Scientist: The target is a putative PadR family transcriptional regulator from Microcystis.

Target sequence: MFNRQKNEKNESQDLSTLEECLLTLLAAESPSRQPRGMYGLEFTDAIAKASQEKRKISYGSLYPALHRMEERGLISSKWGYEATGPRRKYYIITPKGREIYRQVQEFRSNLIPCALEIYGVHCLANRESDLKSEIEIV

Starting minibinder sequence: SGEIKKLLDKYGKLNKEVFAKIDKYAAEGGHEEKIKKLNKLAARIFDHMEELLKMHKAVEKGKDSEKARKDREKEMKKLVKKRKEAQKELDALN

Modelled complex:
């Protein structure tokens, strides 16, 4: 667990909750030569649906987060071509973004085993005490 | 920086209205010139949103000279006015 975290340069430690949500949504697209990505409204709609309408992310929070992620190289952007509809700006996860996403997922999945080691030591200490009491009562 | 985020949200909502009108006119057909105007409007709205993002980044870096603050206030007033003008342009295309 801890041996897999990079030192002070672990960029996964710098992600806000919103940035993790955005990265998760983009990472769901399989890698391809022609990725689609997502545009602004799709992010807000997805987060609203995932939270059962309990979280409504404003554009005032969304776009600064996307901007920071793009500056860090986690995502890139392109204008979509729309012959008969709106011309939208799409955001696409980069290879660096996918690696950061993997690190975040690994960290979160490892929290439970680490906690169980602590609780297991506590349970073992209690069982040792119970066993010791049985021996001494004789 | 709360003012910048608030104005970004207003611009984002305005752009959502523009896209909805483009979808409507595309479904009706025969509105090619209106759609062209609306796509130009959407592009201008995104340009203004990029200006706001640059100002937001500068505020986050703590560049708070009196000149920088005054320049930012002037730009914010211009962008507020431009959003209102863009809203009027959108409403005129009903």
């Amino acid at each position: 667990m801890f041996n897999r975290q990079k030192n002070e340069k672990n960029e996964s430690q710098d992600l806000s909750t919103l940035e993790e949500c955005l990265l998760t949504l983009l990472a769901a697209e399989s890698p391809s030569r022609q990725p689609r990505g997502m545009y602004g409204l799709e992010f807000t709609d997805a987060i609203a649906k995932a939270s059962q309408e309990k979280r409504k992310i404003s554009y005032g929070s969304l776009y600064p987060a996307l901007h920071r992620m793009e500056e860090r190289g986690l995502i890139s952007s392109k204008w979509g071509y729309e012959a008969t509809g709106p011309r939208r700006k799409y955001y696409i996860i980069t290879p660096k973004g996918r690696e950061i996403y993997r690190q975040v997922q690994e960290f979160r999945s490892n929290l439970i085993p680490c906690a169980l080691e602590i609780y297991g030591v506590h349970c073992l200490a209690n069982r040792e005490s119970d066993l010791k009491s049985e021996i001494e009562i004789v | 920086s709360g003012e910048i985020k608030k104005l970004l949200d207003k611009y984002g909502k305005l752009n959502k209205e523009v896209f909805a009108k483009i979808d409507k006119y595309a479904a009706e057909g025969g509105h090619e010139e209106k759609i062209k105007k609306l796509n130009k409007l959407a592009a201008r709205i995104f340009d203004h949103m990029e200006e706001l993002l640059k100002m937001h980044k500068a505020v986050e870096k703590g560049k708070d000279s009196e000149k920088a603050r005054k320049d930012r206030e002037k730009e914010m007033k211009k962008l507020v006015k431009k959003r209102k003008e863009a809203q009027k342009e959108l409403d005129a295309l009903n």

Colleague: All structures and binding effects here are model predictions, so experiments might show something different.

Scientist: The first trial is F46V, in the binder's second helix. What happens?

Colleague: Predicted affinity falls. In the parent, meaning the best design so far, F46 lies against W79 and K89 on the target's strands. With valine, the binder has no reliable placement, so its new contacts are unknown. Valine is much shorter than phenylalanine and probably cannot reach across to that surface. We keep F46.

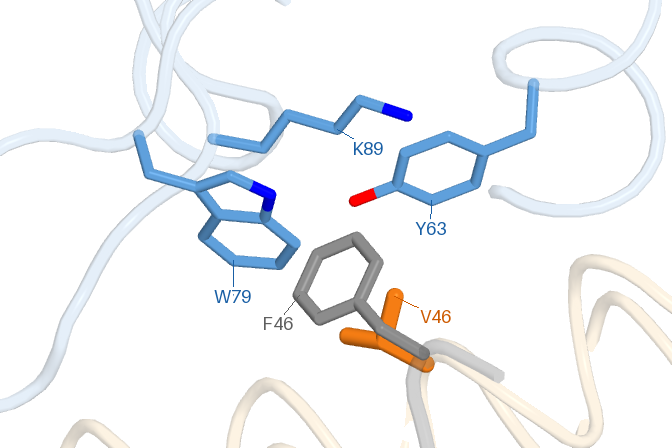
F46V beside target Y63, W79 and K89, with the old side chain in gray, the new one in orange and target residues in blue. The close-ups each come from a single predicted structure, whose polar contacts are dashed; the text follows the consensus of the predictions, so the two can differ.

Scientist: What about K57H, farther along that helix?

Colleague: The prediction is essentially unchanged. Binder K57 touches target E71 and forms a salt bridge with it. Histidine, which is mostly uncharged at neutral pH, keeps the contact but loses the bridge. That suggests this charge pair contributes little. With nothing gained, the parent stays.

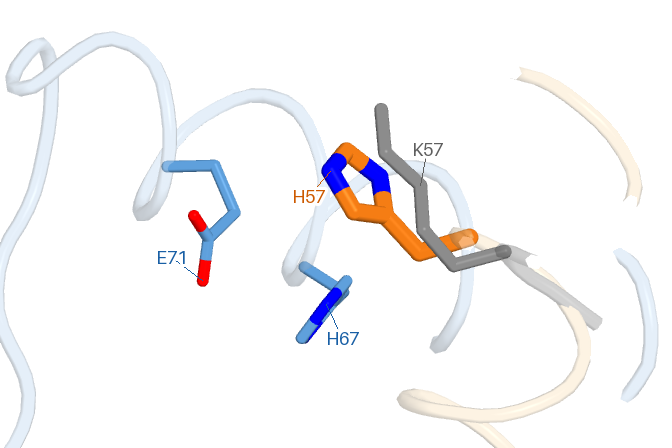
K57H with target residues H67 and E71.

Scientist: How does L8H, in the first helix, compare?

Colleague: It comes out behind in the prediction. Binder L8 rests against target P64, a natural match between a nonpolar side chain and a proline ring. The histidine variant cannot be positioned with confidence, but its polar ring is plausibly a poorer partner for that patch. L8 remains.

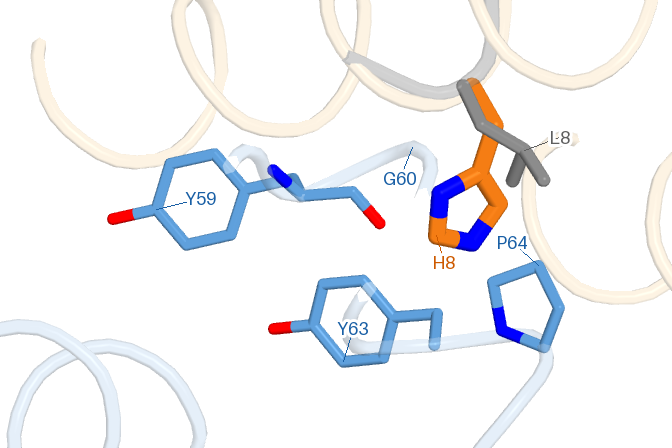
L8H laid onto the parent's pose, with target Y59, G60, Y63 and P64.

Scientist: And G12Y, one turn along?

Colleague: That is predicted to destabilize the complex. Binder G12 only grazes target Y59, and how the tyrosine variant would sit is uncertain. Having no side chain, glycine lets a helix approach its partner closely, so there may be no room here for an aromatic ring. The mutation is dropped.

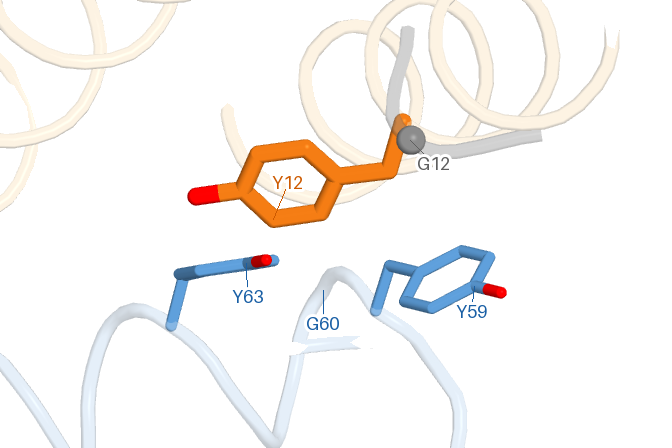
G12Y near target Y59, G60 and Y63.

Scientist: Back in the second helix, what does L53F do?

Colleague: The variant is expected to be a weaker binder. The parent's L53 nestles against Y63, P64 and H67 along a target helix. No dependable arrangement emerges with phenylalanine. Both side chains are hydrophobic, so I would suspect shape: a broad, flat ring may fit less well than branched leucine. The parent is unchanged.

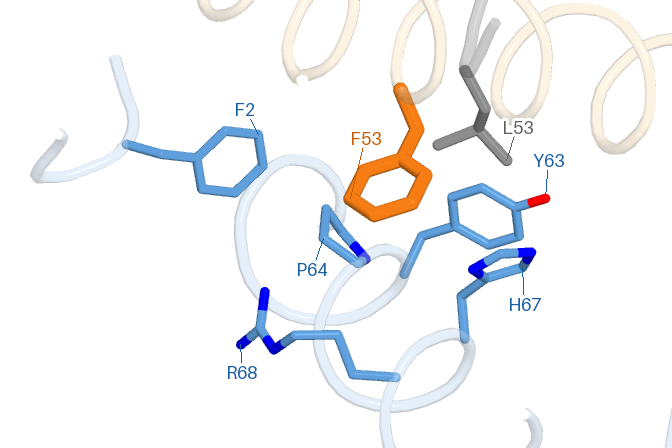
L53F with target F2, Y63, P64, H67 and R68.

Scientist: How does K16R fare in the first helix?

Colleague: It lowers predicted affinity, so lysine stays. Binder K16 contacts target L41, presumably through the hydrocarbon part of its side chain. The arginine variant's contacts are unresolved. Since the positive charge is preserved, the wider guanidinium tip may be the difficulty, though the contacts do not establish that.

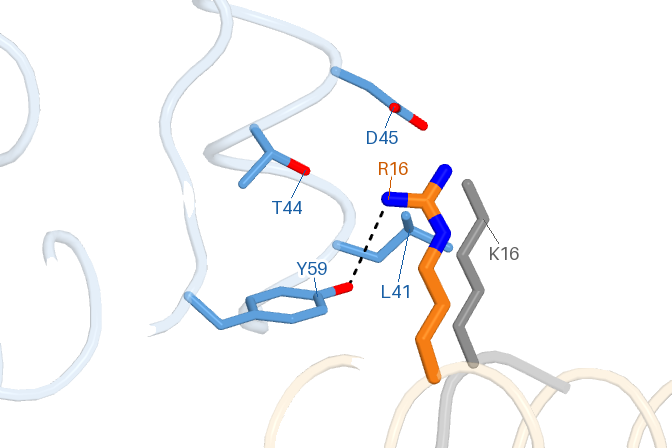
K16R among target L41, T44, D45 and Y59.

Scientist: What is the result for D23V, later in the same helix?

Colleague: The complex is predicted to be less stable. Binder D23 forms a salt bridge with R88 in a target loop. Valine has no charge to offer the arginine, and the variant lacks a clear binding position. Losing that pairing is a likely cause, and we retain aspartate.

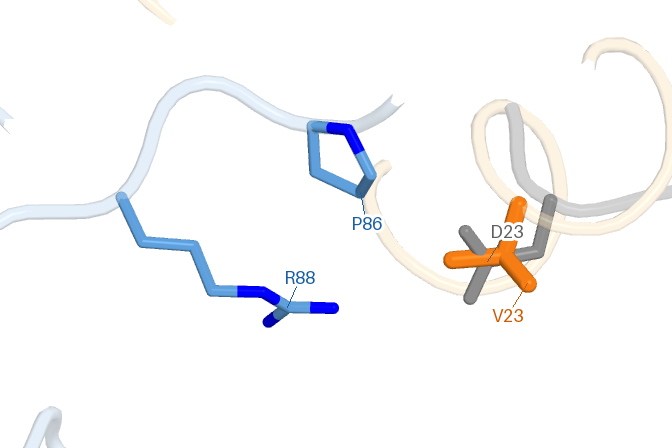
D23V superimposed on the parent's pose, beside target P86 and R88.

Scientist: What about M49W, in the middle of the second helix?

Colleague: It trails the parent in the prediction. Binder M49 leans on target Y63, whereas the tryptophan variant gives no trustworthy picture of the interface. Methionine is flexible and can mold itself to an aromatic ring. A rigid, bulky indole may be unable to do so in this space. M49 is kept.

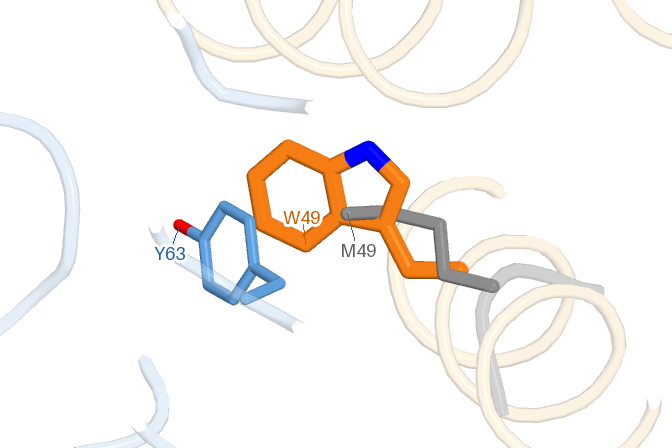
M49W next to target Y63.

Scientist: Returning to position 23, how does D23P do?

Colleague: Predicted affinity drops, and the parent stands. Proline cannot reproduce the salt bridge from binder D23 to target R88, and the variant's placement is uncertain. It may also distort the helix. Still, valine and proline both remove the negative charge, which is the simplest explanation for the two results.

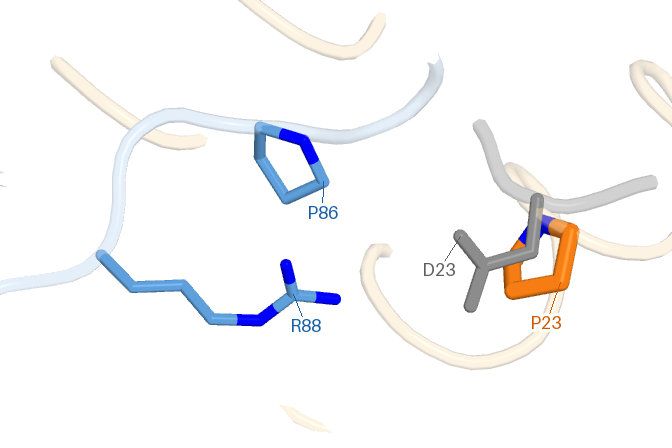
D23P with target P86 and R88.

Scientist: And L8F, near the start of that helix?

Colleague: Weaker binding is expected, so we keep leucine. Whether phenylalanine preserves the contact between binder L8 and target P64 is unclear, because the variant has no convincing fit. Phenylalanine is nonpolar, so polarity alone cannot explain both this and L8H. The site seems to prefer leucine's shape to either ring.

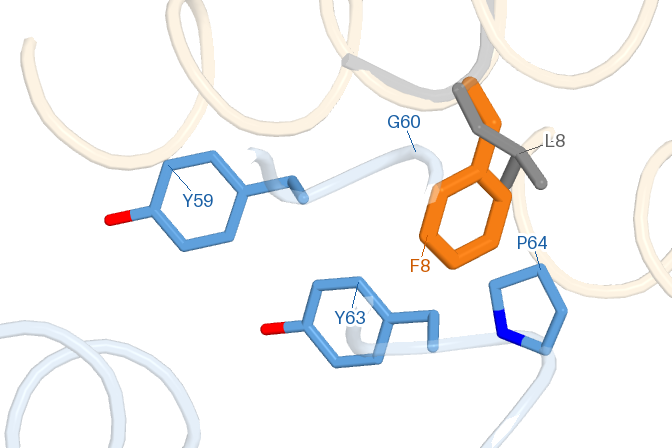
L8F overlaid on the parent's pose, with target Y59, G60, Y63 and P64.

Scientist: What does F46W do in the second helix?

Colleague: Predicted affinity rises sharply. Binder W46 keeps phenylalanine's contacts with target W79 and K89 and also reaches target Y63. The larger indole appears to span the space between the target's strands and its neighboring helix. That fits the valine result too: this position seems to reward a broad aromatic surface. The F46W variant becomes the parent.

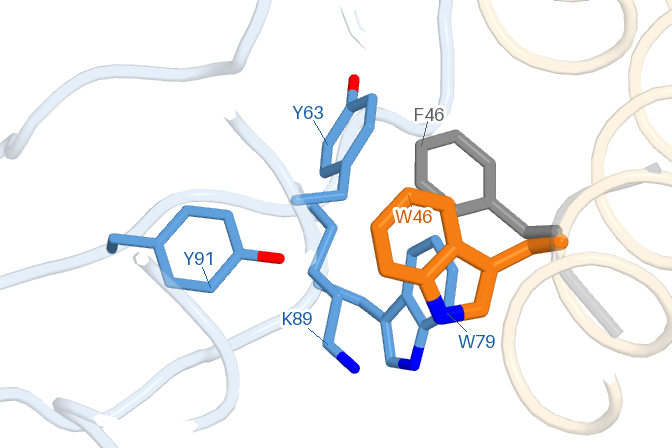
F46W with target Y63, W79, K89 and Y91.

Scientist: On that parent, what happens with N39L, earlier in the second helix?

Colleague: It is predicted to destabilize the complex severely. In this parent, binder N39 hydrogen bonds to the backbone of target G85 and R87. Leucine is similar in size, but its side chain cannot make hydrogen bonds, and the variant cannot be reliably placed. The amide probably helps secure the binder to this loop. We continue with F46W alone.

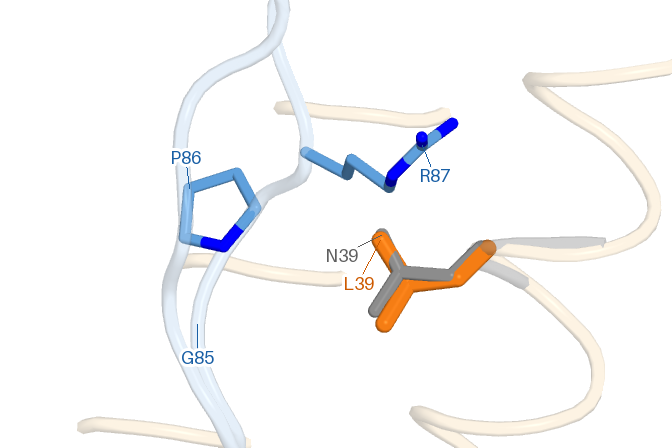
N39L laid onto the parent's pose, beside target G85, P86 and R87.

Scientist: How about K5S, at the beginning of the first helix?

Colleague: That comes out ahead in the prediction. Binder K5 touches target G60, and serine does the same, so the contacts do not explain the gain. A short side chain might be easier to accommodate so close to the target's backbone, but that is conjecture. K5S joins F46W in the parent.

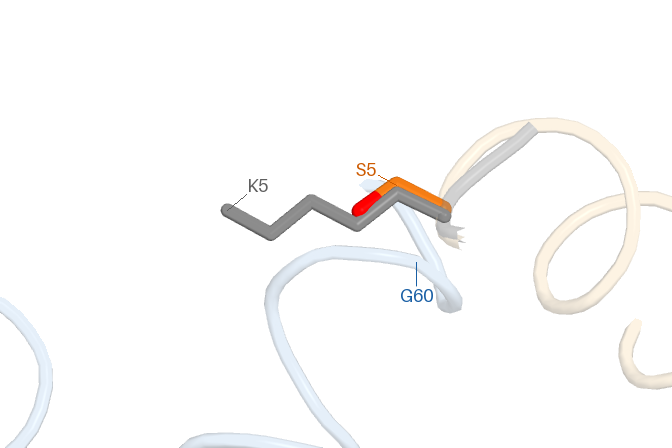
K5S next to target G60.

Scientist: What is the effect of G12P in the same helix?

Colleague: Predicted affinity falls steeply. The glancing contact between binder G12 and target Y59 gives way to an interface too uncertain to describe. Proline lacks the backbone hydrogen needed for regular helical bonding and could bend the helix. Like tyrosine, it also adds bulk where space may be tight. Glycine stays.

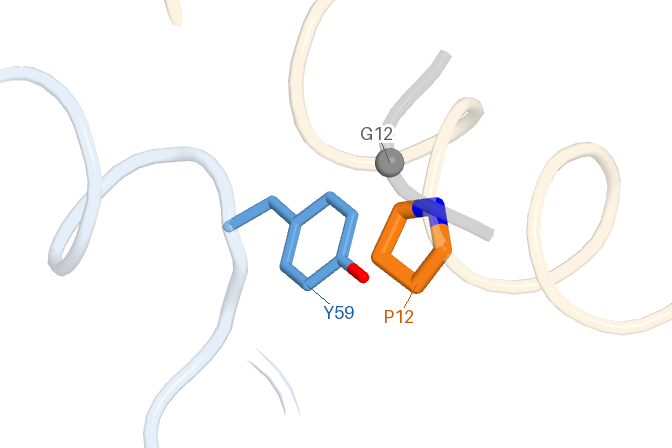
G12P beside target Y59.

Scientist: And F19E, farther along the first helix?

Colleague: This variant is expected to be a stronger binder. The parent's F19 lies along target P86, R87 and R88. Glutamate still touches P86 and R88 and adds a salt bridge to R88. The contact from position 19 to R87 disappears, as does the hydrogen bond from binder N39 to the backbone of target G85. The new charge pairing apparently outweighs those losses, and the parent is now K5S/F19E/F46W.

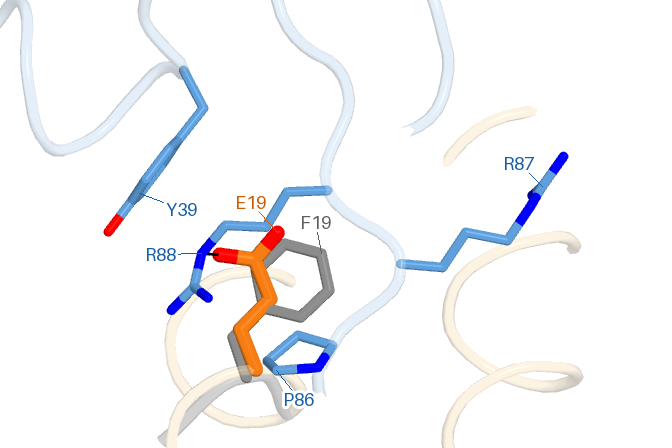
F19E with target Y39, P86, R87 and R88.

Scientist: How does L53F behave on this parent?

Colleague: It lands far behind in the prediction. This time the contacts can be compared: binder L53 meets target Y63, P64 and H67, while F53 keeps Y63 and H67 but loses P64. That supports the idea that the ring follows this helical surface less closely than leucine does. The mutation is not carried forward.

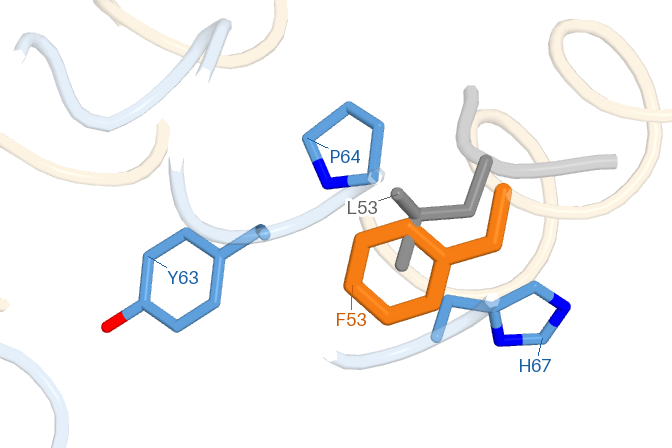
L53F beside target Y63, P64 and H67.

Scientist: What about L53Y at the same position?

Colleague: Much weaker binding is predicted. Tyrosine keeps leucine's contacts with target P64 and H67, gives up Y63, and reaches target E71, to which it hydrogen bonds. Other hydrogen bonds appear from binder D9 to the backbone of target G60 and from binder E50 to target H67. Meanwhile, binder S5, H56 and K57 lose their close packing with target G60, P64 and E71, respectively. The larger residue seems to shift the interface, at a cost that the added hydrogen bonds do not repay. L53 stays.

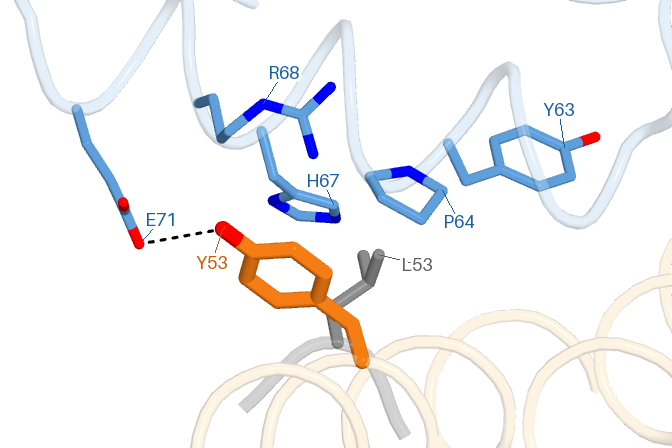
L53Y among target Y63, P64, H67, R68 and E71.

Scientist: Which design ranks highest overall?

Colleague: K5S/F19E/F46W, which comes out far ahead of the starting design in the prediction and has a confidently modelled interface.

Its sequence is: SGEISKLLDKYGKLNKEVEAKIDKYAAEGGHEEKIKKLNKLAARIWDHMEELLKMHKAVEKGKDSEKARKDREKEMKKLVKKRKEAQKELDALN

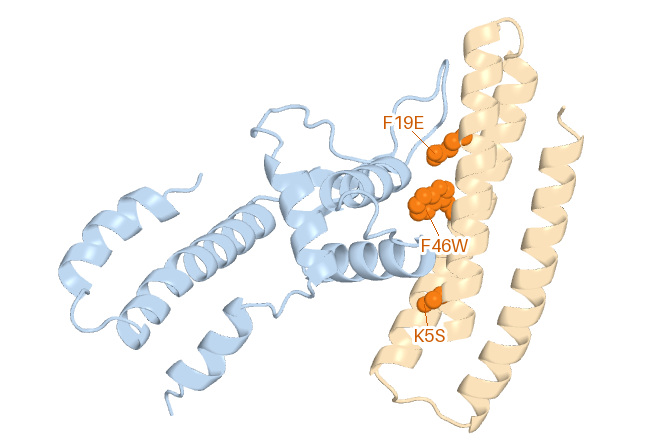
The whole final complex, with the target in pale blue, the binder in pale orange and the K5S/F19E/F46W side chains as orange spheres.

Scientist: So what does this target want from a binder?

Colleague: The predictions favor a closely fitted hydrophobic center. Binder position 46 does best with a large aromatic, tryptophan, touching target Y63, W79 and K89. Around target Y63 and P64, they prefer leucine at binder positions 8 and 53 and flexible methionine at 49.

At the target's loop, they favor polar partners: acidic side chains at binder positions 19 and 23 for target R88, and asparagine at 39 for the backbone of target R87. Along the binder's first helix, they prefer serine at 5 by target G60, glycine at 12 by Y59, and lysine at 16 by L41. The salt bridge from binder K57 looks dispensable.

The predictions argue against rings at binder positions 8, 49 and 53, added bulk at 12, arginine at 16, a small side chain at 46, proline within the first helix, and nonpolar replacements for D23 or N39.